Mutating a minibinder against a DUF4440 domain

The starting design was a 74-residue minibinder that laid its second strand along a strand of its target, a DUF4440 domain-containing protein from Acidobacteriaceae. All structures and outcomes here were computed rather than measured.

Target sequence: MTAKTVLQTHHLVFYQALLDQDWSSLAELYADDYSLVRSNGSALSKEEVLTDLQSGDLVFRSIKLTNVLVRLIGSVALLTGDSQTIAERGGVEFVSHFRLVAVYVEDEGRIRLLHFQSTDIPAAHNAWLG

Starting binder sequence: ELWVVFSVDLNGNPNDQQSLIFEYDELNPDFEVDEDDFEEDSPEYKKLYEIGLKEYKKRGFKVLGPQTVEVFSA

In silico complex, binder last:
């Protein structure tokens, strides 16, 4: 597992599966004990997040990742970055801007997504508001 | 899209590597890179190498060992 293969997995497998609604590929990418923490603080298991996505209620339209850093510590990768995402919930479009961490592990030659967590970036936060 | 990866081993430890990753256009370079002809002795590699050192410095990282540079399509 390298920074290159982690980014390729994140972009070409994880994001692509979300955009294509490829739940089979997503389920294979997720570790068995995958966990998700959303920006609103809700925590979901692998089964819970797949159920939500399979319902069709949340649909991704566009995902842009910038300011990417990958830290490799043994067999664990910490991918961090900024995302601008266009999605729909219940047919209503919304735009999200958040920082994220994606934790990847290599197990028996397979790269698995173990954890994903996001924190919203406020639209108008700046230092002069002090 | 073409991606650039800058990597360093923290404190010379190959088990603790830090990488900065950009889309090529995000770096806004005044030169082009051919992924198939990208080698360590090329002028493009050397130019990207210096860009990577600047990006680490901007973030407050001290690069104490050799940096590697990779370019790939994704």
């Amino acid at each position: 597992m390298t920074a290159k293969t982690v980014l390729q997995t994140h972009h070409l497998v994880f994001y692509q599966a979300l955009l294509d609604q490829d739940w089979s590929s997503l389920a294979e990418l997720y570790a068995d004990d995958y966990s998700l923490v959303r920006s609103n603080g809700s925590a979901l298991s692998k089964e819970e997040v797949l159920t939500d996505l399979q319902s069709g209620d949340l649909v991704f339209r566009s995902i842009k990742l910038t300011n990417v850093l990958v830290r490799l510590i043994g067999s664990v990768a910490l991918l961090t970055g900024d995302s601008q995402t266009i999605a729909e919930r219940g047919g209503v479009e919304f735009v999200s801007h958040f920082r994220l961490v994606a934790v990847y592990v290599e197990d028996e030659g397979r790269i698995r997504l173990l954890h994903f967590q996001s924190t919203d970036i406020p639209a108008a936060h700046n230092a002069w508001l002090g | 899209e073409l991606w650039v990866v800058f990597s360093v081993d923290l404190n010379g430890n190959p088990n603790d590597q830090q990488s900065l990753i950009f889309e090529y256009d995000e770096l806004n370079p005044d030169f082009e890179v051919d992924e198939d002809d990208f080698e360590e002795d090329s002028p493009e590699y050397k130019k990207l190498y210096e860009i990577g050192l600047k990006e680490y410095k901007k973030r407050g990282f001290k690069v104490l060992g050799p940096q590697t540079v990779e370019v790939f399509s994704a």

Binder Asn15, Gln17, Ser19 and Ile21 made backbone hydrogen bonds with target Gly74, Leu72, Val70 and Val68, respectively. Salt bridges flanked this pairing, from binder Asp16 to target Arg71 and from binder Glu23 to target Lys64. Binder Trp3, Ile21, Phe72 and Ala74 lay against a neighboring target helix. Each variant was made from the working design, meaning the best so far, and compared with it.

With Asn15Asp and Glu26Asn, the predicted complex was about as tight as before. Binder Asp15 kept the bond to target Gly74, which needs only backbone atoms, and position 26 still just grazed the target. Binder Glu23 lost its salt bridge at no evident cost.

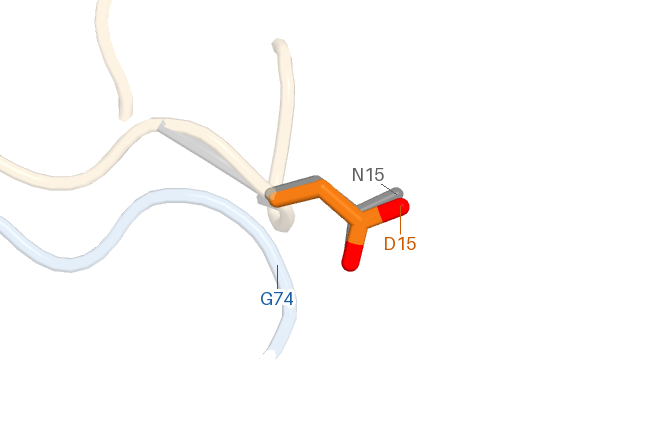
Asn15Asp beside target Gly74, with the old side chain in gray, the new one in orange and target residues in blue. Dashes in these pictures mark polar contacts in a single prediction; the text goes by what most predictions agree on, which may be fewer bonds.

When Glu1Ser and Trp3Ile were introduced, the modelled binding was little different. The smaller Ile3 only brushed target Leu7, whereas tryptophan had covered Leu7 and His11, and Ser1 made no steady contact. New packing of binder Leu10 on target Arg71 may have compensated.

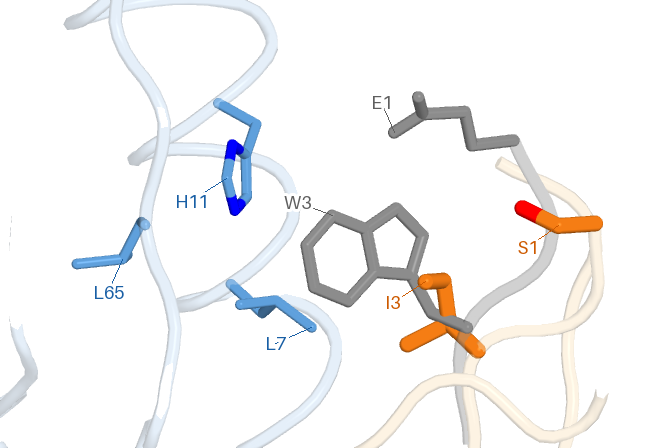
Trp3Ile and Glu1Ser with target Leu7, His11 and Leu65.

The effect of Glu1Leu with Ser19Ile was a reduction in predicted binding. Leu1 had no steady partner. Ile19 kept its backbone bond and added packing on target Ala3, Val70 and Leu72, but binder Gln17 and Gln18 lost their packing and Glu23 its salt bridge. The extra bulk may have disturbed the paired strands.

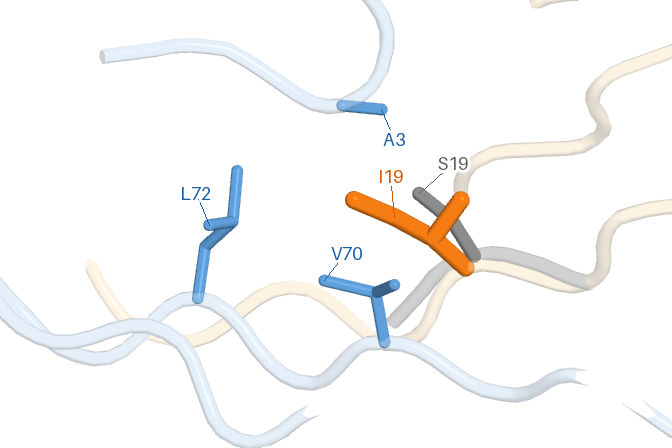
Ser19Ile among target Ala3, Val70 and Leu72.

Mutated by Trp3Tyr, Asp16Glu and Phe72Leu, the binder was expected to bind less strongly. Tyr3 and Leu72 preserved their packing on the target helix, and Tyr3 added a hydrogen bond to target His11. The longer Glu16, however, lost the salt bridge to target Arg71, a plausible cause that was not isolated.

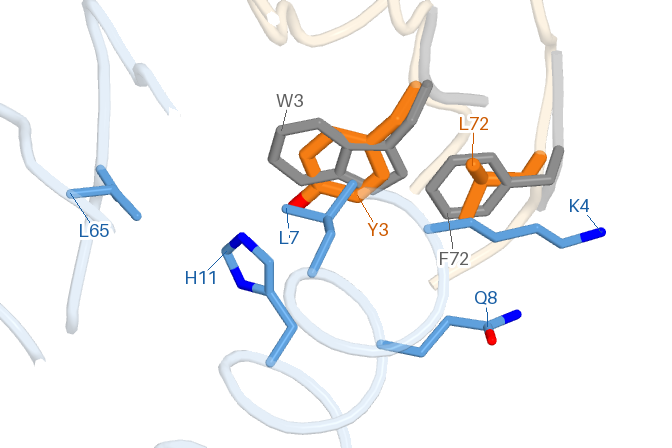
Phe72Leu and Trp3Tyr with target Lys4, Leu7, Gln8 and His11.

Glu26Lys made no real difference to predicted binding. The binder's glutamate had skimmed target Thr66 and Asn67, and lysine skimmed only Thr66. So slight a contact apparently tolerated a reversal of charge.

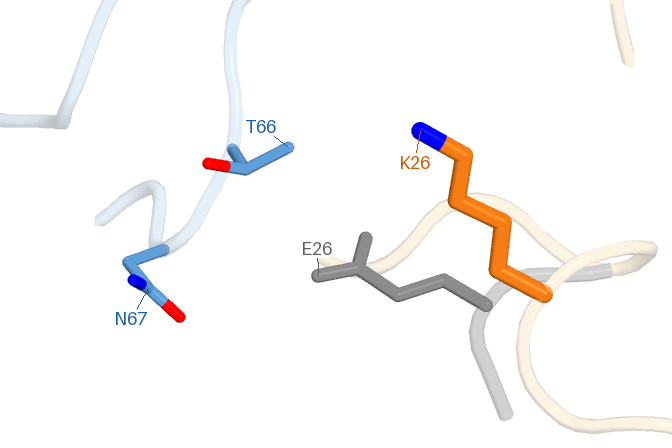
Glu26Lys near target Thr66 and Asn67.

Carrying Ser19Leu and Phe61Val, the binder was greatly impaired in modelled binding. Leu19 packed on target Leu7 and Val70, but its backbone bond moved from target Val70 to Val68, suggesting that the strands had slipped out of register. Binder Gln17, Gln18 and Ile21 lost packing, and Val61 gave up a faint contact with target Leu69. A new salt bridge from binder Glu70 to target Lys4 did not rescue the variant.

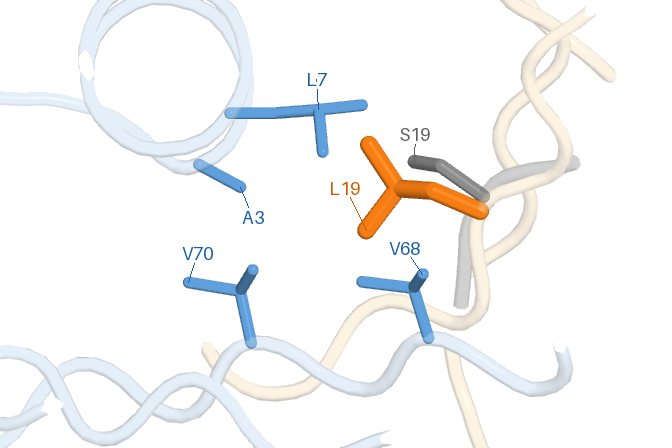
Ser19Leu with target Ala3, Leu7, Val68 and Val70, the old binder laid onto the new pose.

The complex bearing Phe72Tyr was predicted to be looser. The binder's phenylalanine had packed on target Lys4, Leu7 and Gln8, while tyrosine retained only Lys4. The added hydroxyl probably kept the ring from settling against the helix.

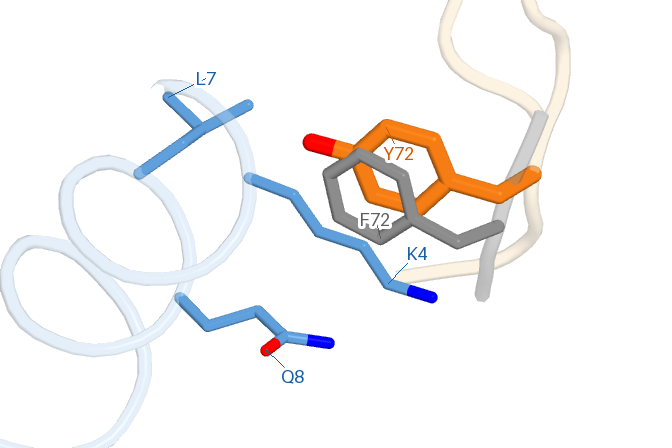
Phe72Tyr against target Lys4, Leu7 and Gln8.

When Gln17Thr was introduced, the predicted complex was tighter, and this became the working design. Thr17 kept the backbone bond to target Leu72 but no longer packed on it, while binder Gln18 traded packing on target Leu69 for a hydrogen bond to the Val70 backbone. Threonine's branched side chain favors strand geometry, so it may have steadied the pairing.

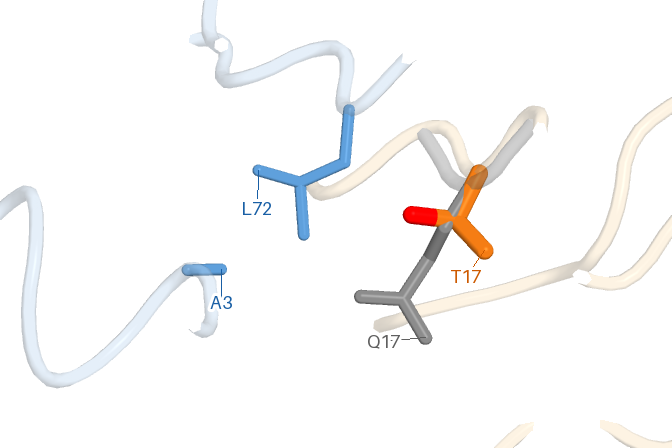
Gln17Thr near target Ala3 and Leu72.

Together, Glu26Arg and Phe72Trp reduced predicted binding. Arg26 remained at the margin, near target Thr66. Trp72 packed on target Ala3, Lys4 and Leu7 but left Gln8, suggesting, as tyrosine had, that a larger ring fitted this spot less well.

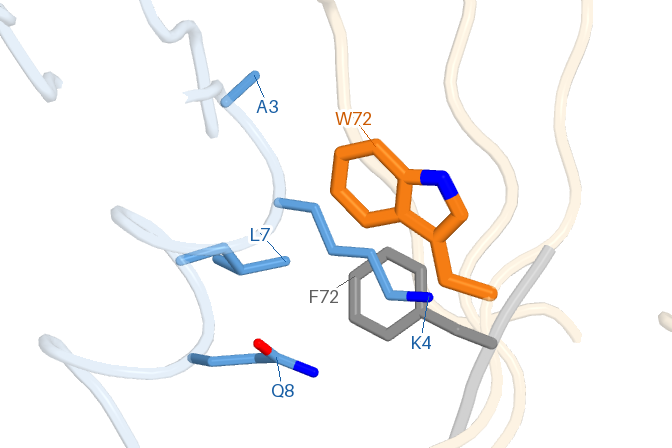
Phe72Trp with target Ala3, Lys4, Leu7 and Gln8.

With Thr17Leu and Ala74Phe, the binder was expected to hold the target less strongly. Leu17 added packing on target Leu72, and Phe74 spread over target Leu7, Gln8, His11 and Leu12, while binder Phe72 lost Gln8. Crowding at the helix or the loss of threonine could have outweighed the added contact.

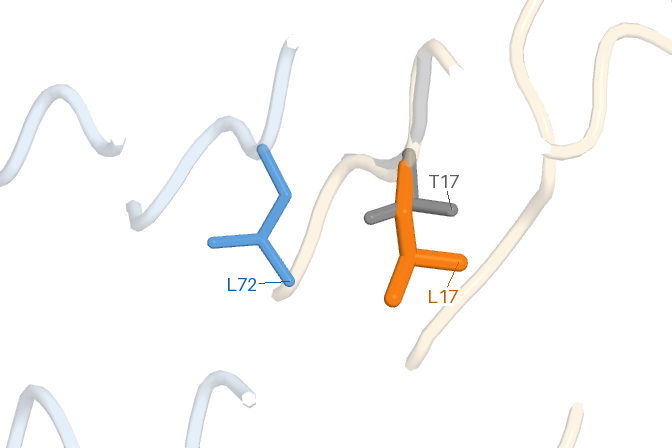
Thr17Leu beside target Leu72.

Asp16Ser with Glu26Arg made predicted binding far worse. Arg26 now packed on target Thr66, but the short, uncharged Ser16 could not replace the salt bridge to target Arg71. Since position 26 had tolerated lysine, the missing bridge was the likelier cause.

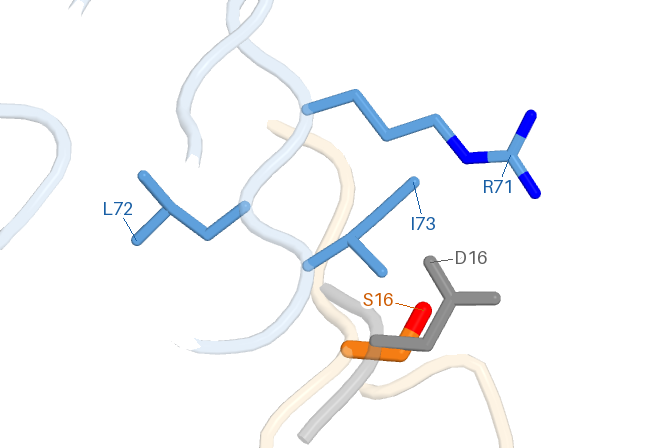
Asp16Ser with target Arg71, Leu72 and Ile73.

Carrying Asn15Asp, Gln18Asn and Glu26Asp, the binder was severely impaired in modelled binding. Asp15 kept its backbone bond, and Asp26 formed a salt bridge with target Lys64. The shorter Asn18 lost the hydrogen bond to target Val70 and hardly reached Leu69, while binder Phe72 lost target Gln8. Position 18 was the main suspect, as Asp15 had been tolerated earlier.

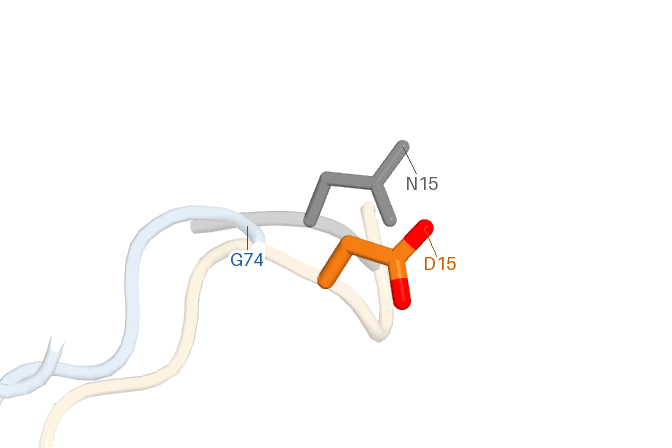
Asn15Asp next to target Gly74.

With Glu26Asp alone, the predicted complex was about as tight as with the working design. Asp26 again bridged to target Lys64, and binder Gln18 lost its hydrogen bond to target Val70. Neither Asp26 alone nor the loss of that bond could therefore explain the preceding result, which may instead have reflected asparagine's short reach or weak preference for strands.

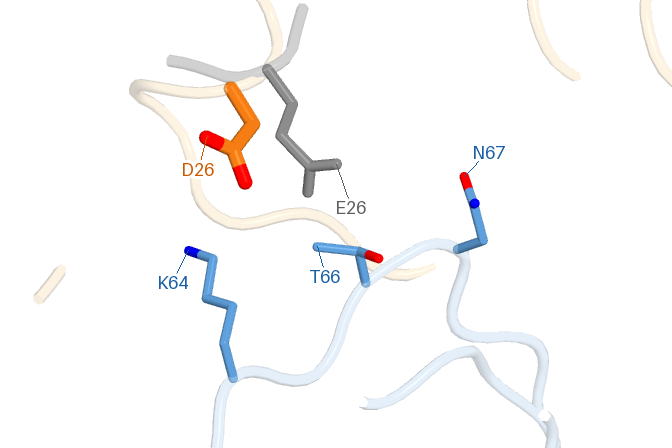
Glu26Asp with target Lys64, Thr66 and Asn67.

When Val5Ala, Ile21Val and Glu26Asp were introduced, the modelled complex was tighter, and all three were carried forward. Ala5 still just touched target Ala3, Val21 kept target Leu7 and Val68 but lost Val70, and Asp26 bridged to target Lys64. Binder Trp3 left target His11, whereas binder Ser73 gained a backbone hydrogen bond to target Gln8 and binder Ala74 packed on that residue. Smaller side chains may have let the binder settle differently on the helix, though no single mutation could be credited.

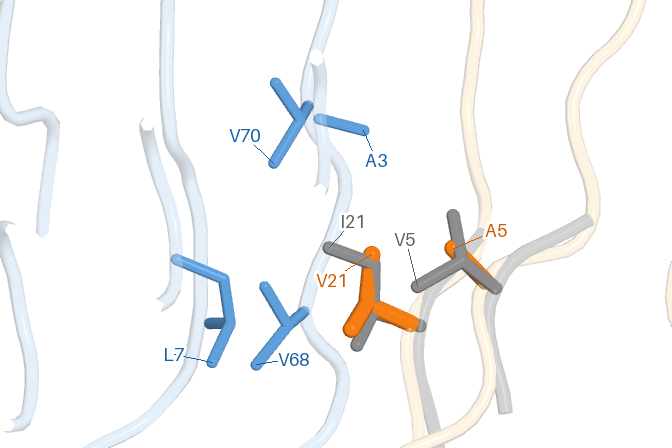
Ile21Val and Val5Ala with target Ala3, Leu7, Val68 and Val70.

The combined effect of Leu10Tyr, Asp16Glu and Leu20Met was weaker predicted binding. This time Glu16 kept the salt bridge to target Arg71 and also packed on Ile73. However, Tyr10 and Met20 only grazed target Arg71 and Leu69, where the binder's leucines had packed. Keeping the charge pair was evidently not enough.

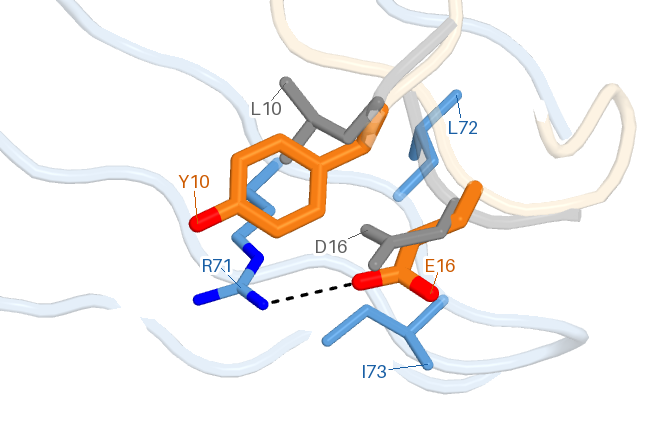
Asp16Glu and Leu10Tyr with target Arg71, Leu72 and Ile73.

Mutated by Leu10Val and Glu23Asp, the binder was expected to bind about as strongly. Asp23 still reached target Lys64, and binder Trp3 regained target His11. Val10 lost most of its contact with target Arg71, so that packing appeared dispensable.

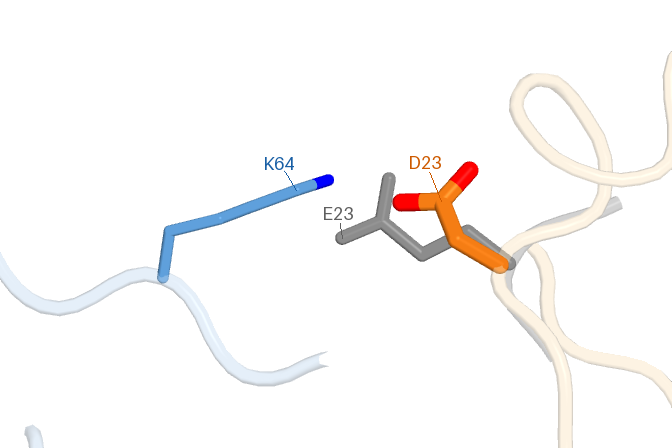
Glu23Asp beside target Lys64.

Asn15Asp with Val21Ile improved predicted binding, and both were kept. Asp15 held the usual backbone bond to target Gly74. The restored Ile21 packed on target Ala3 and Val70 as well as Leu7 and Val68, and binder Trp3 returned to target His11. Fuller packing between helix and strand was a plausible explanation, though Asp15 may have contributed.

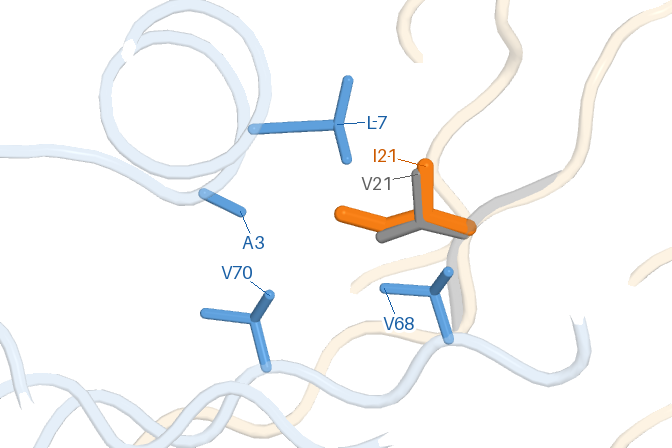
Val21Ile among target Ala3, Leu7, Val68 and Val70.

Carrying Thr17Ala and Ala74Glu, the binder was greatly impaired in predicted binding. Ala17 kept its backbone bond but lacked threonine's preference for strands. The charged Glu74 made only glancing contact with target Gln8, where alanine had packed, and with Leu12. Binder Leu10, Glu70 and Phe72 also lost packing, despite a new hydrogen bond from binder Arg59 to target Asn67. Either mutation could have been responsible.

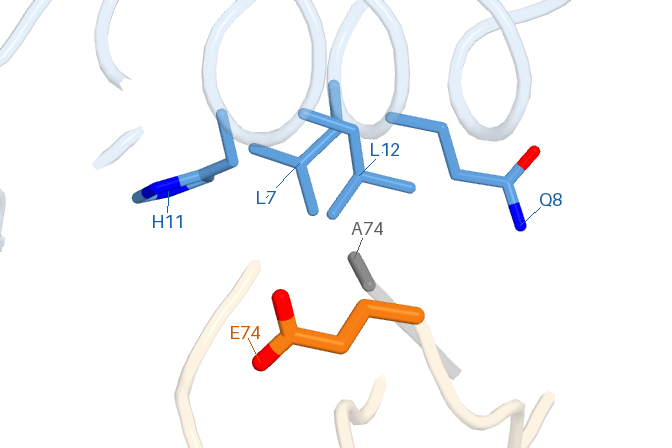
Ala74Glu with target Leu7, Gln8, His11 and Leu12.

The best design overall thus differed from the start by Val5Ala, Asn15Asp, Gln17Thr and Glu26Asp, with position 21 back at isoleucine. It was predicted to bind far better than the starting design, through a confidently modelled interface.

Final binder sequence: ELWVAFSVDLNGNPDDTQSLIFEYDDLNPDFEVDEDDFEEDSPEYKKLYEIGLKEYKKRGFKVLGPQTVEVFSA

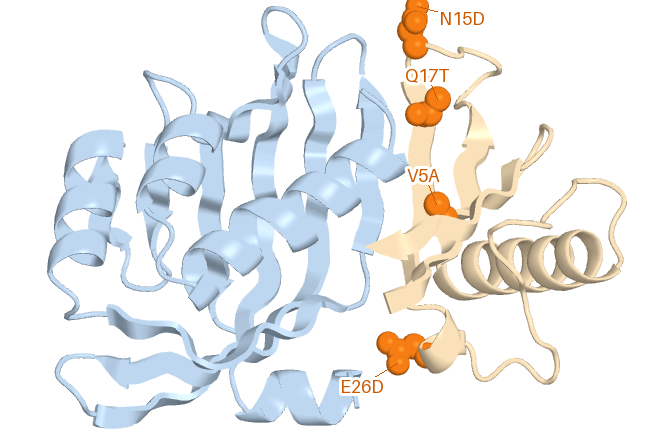
The final complex, with the target in pale blue, the binder in pale orange and the side chains that differ from the start as orange spheres.

The predictions favored a binder strand paired in register with target Val68 through Gly74. Along that strand they favored aspartate at 16 facing target Arg71, threonine at 17, a small serine at 19, and Gln18 and Leu20 over target Leu69. Against the target helix they favored isoleucine at binder position 21, phenylalanine at 72 and alanine at 74. Binder positions 3, 10 and 26 were more forgiving, and either acidic residue served at 23 opposite target Lys64.

The clearest things to avoid were tyrosine at binder position 72 and, on evidence from combined mutations, tryptophan there, bulky side chains at 19, replacement of Asp16, shortening of Gln18, and a large or charged residue at 74. In these models, added contact was no gain in itself, and side chains that left the strand pairing and helix packing intact generally fared better.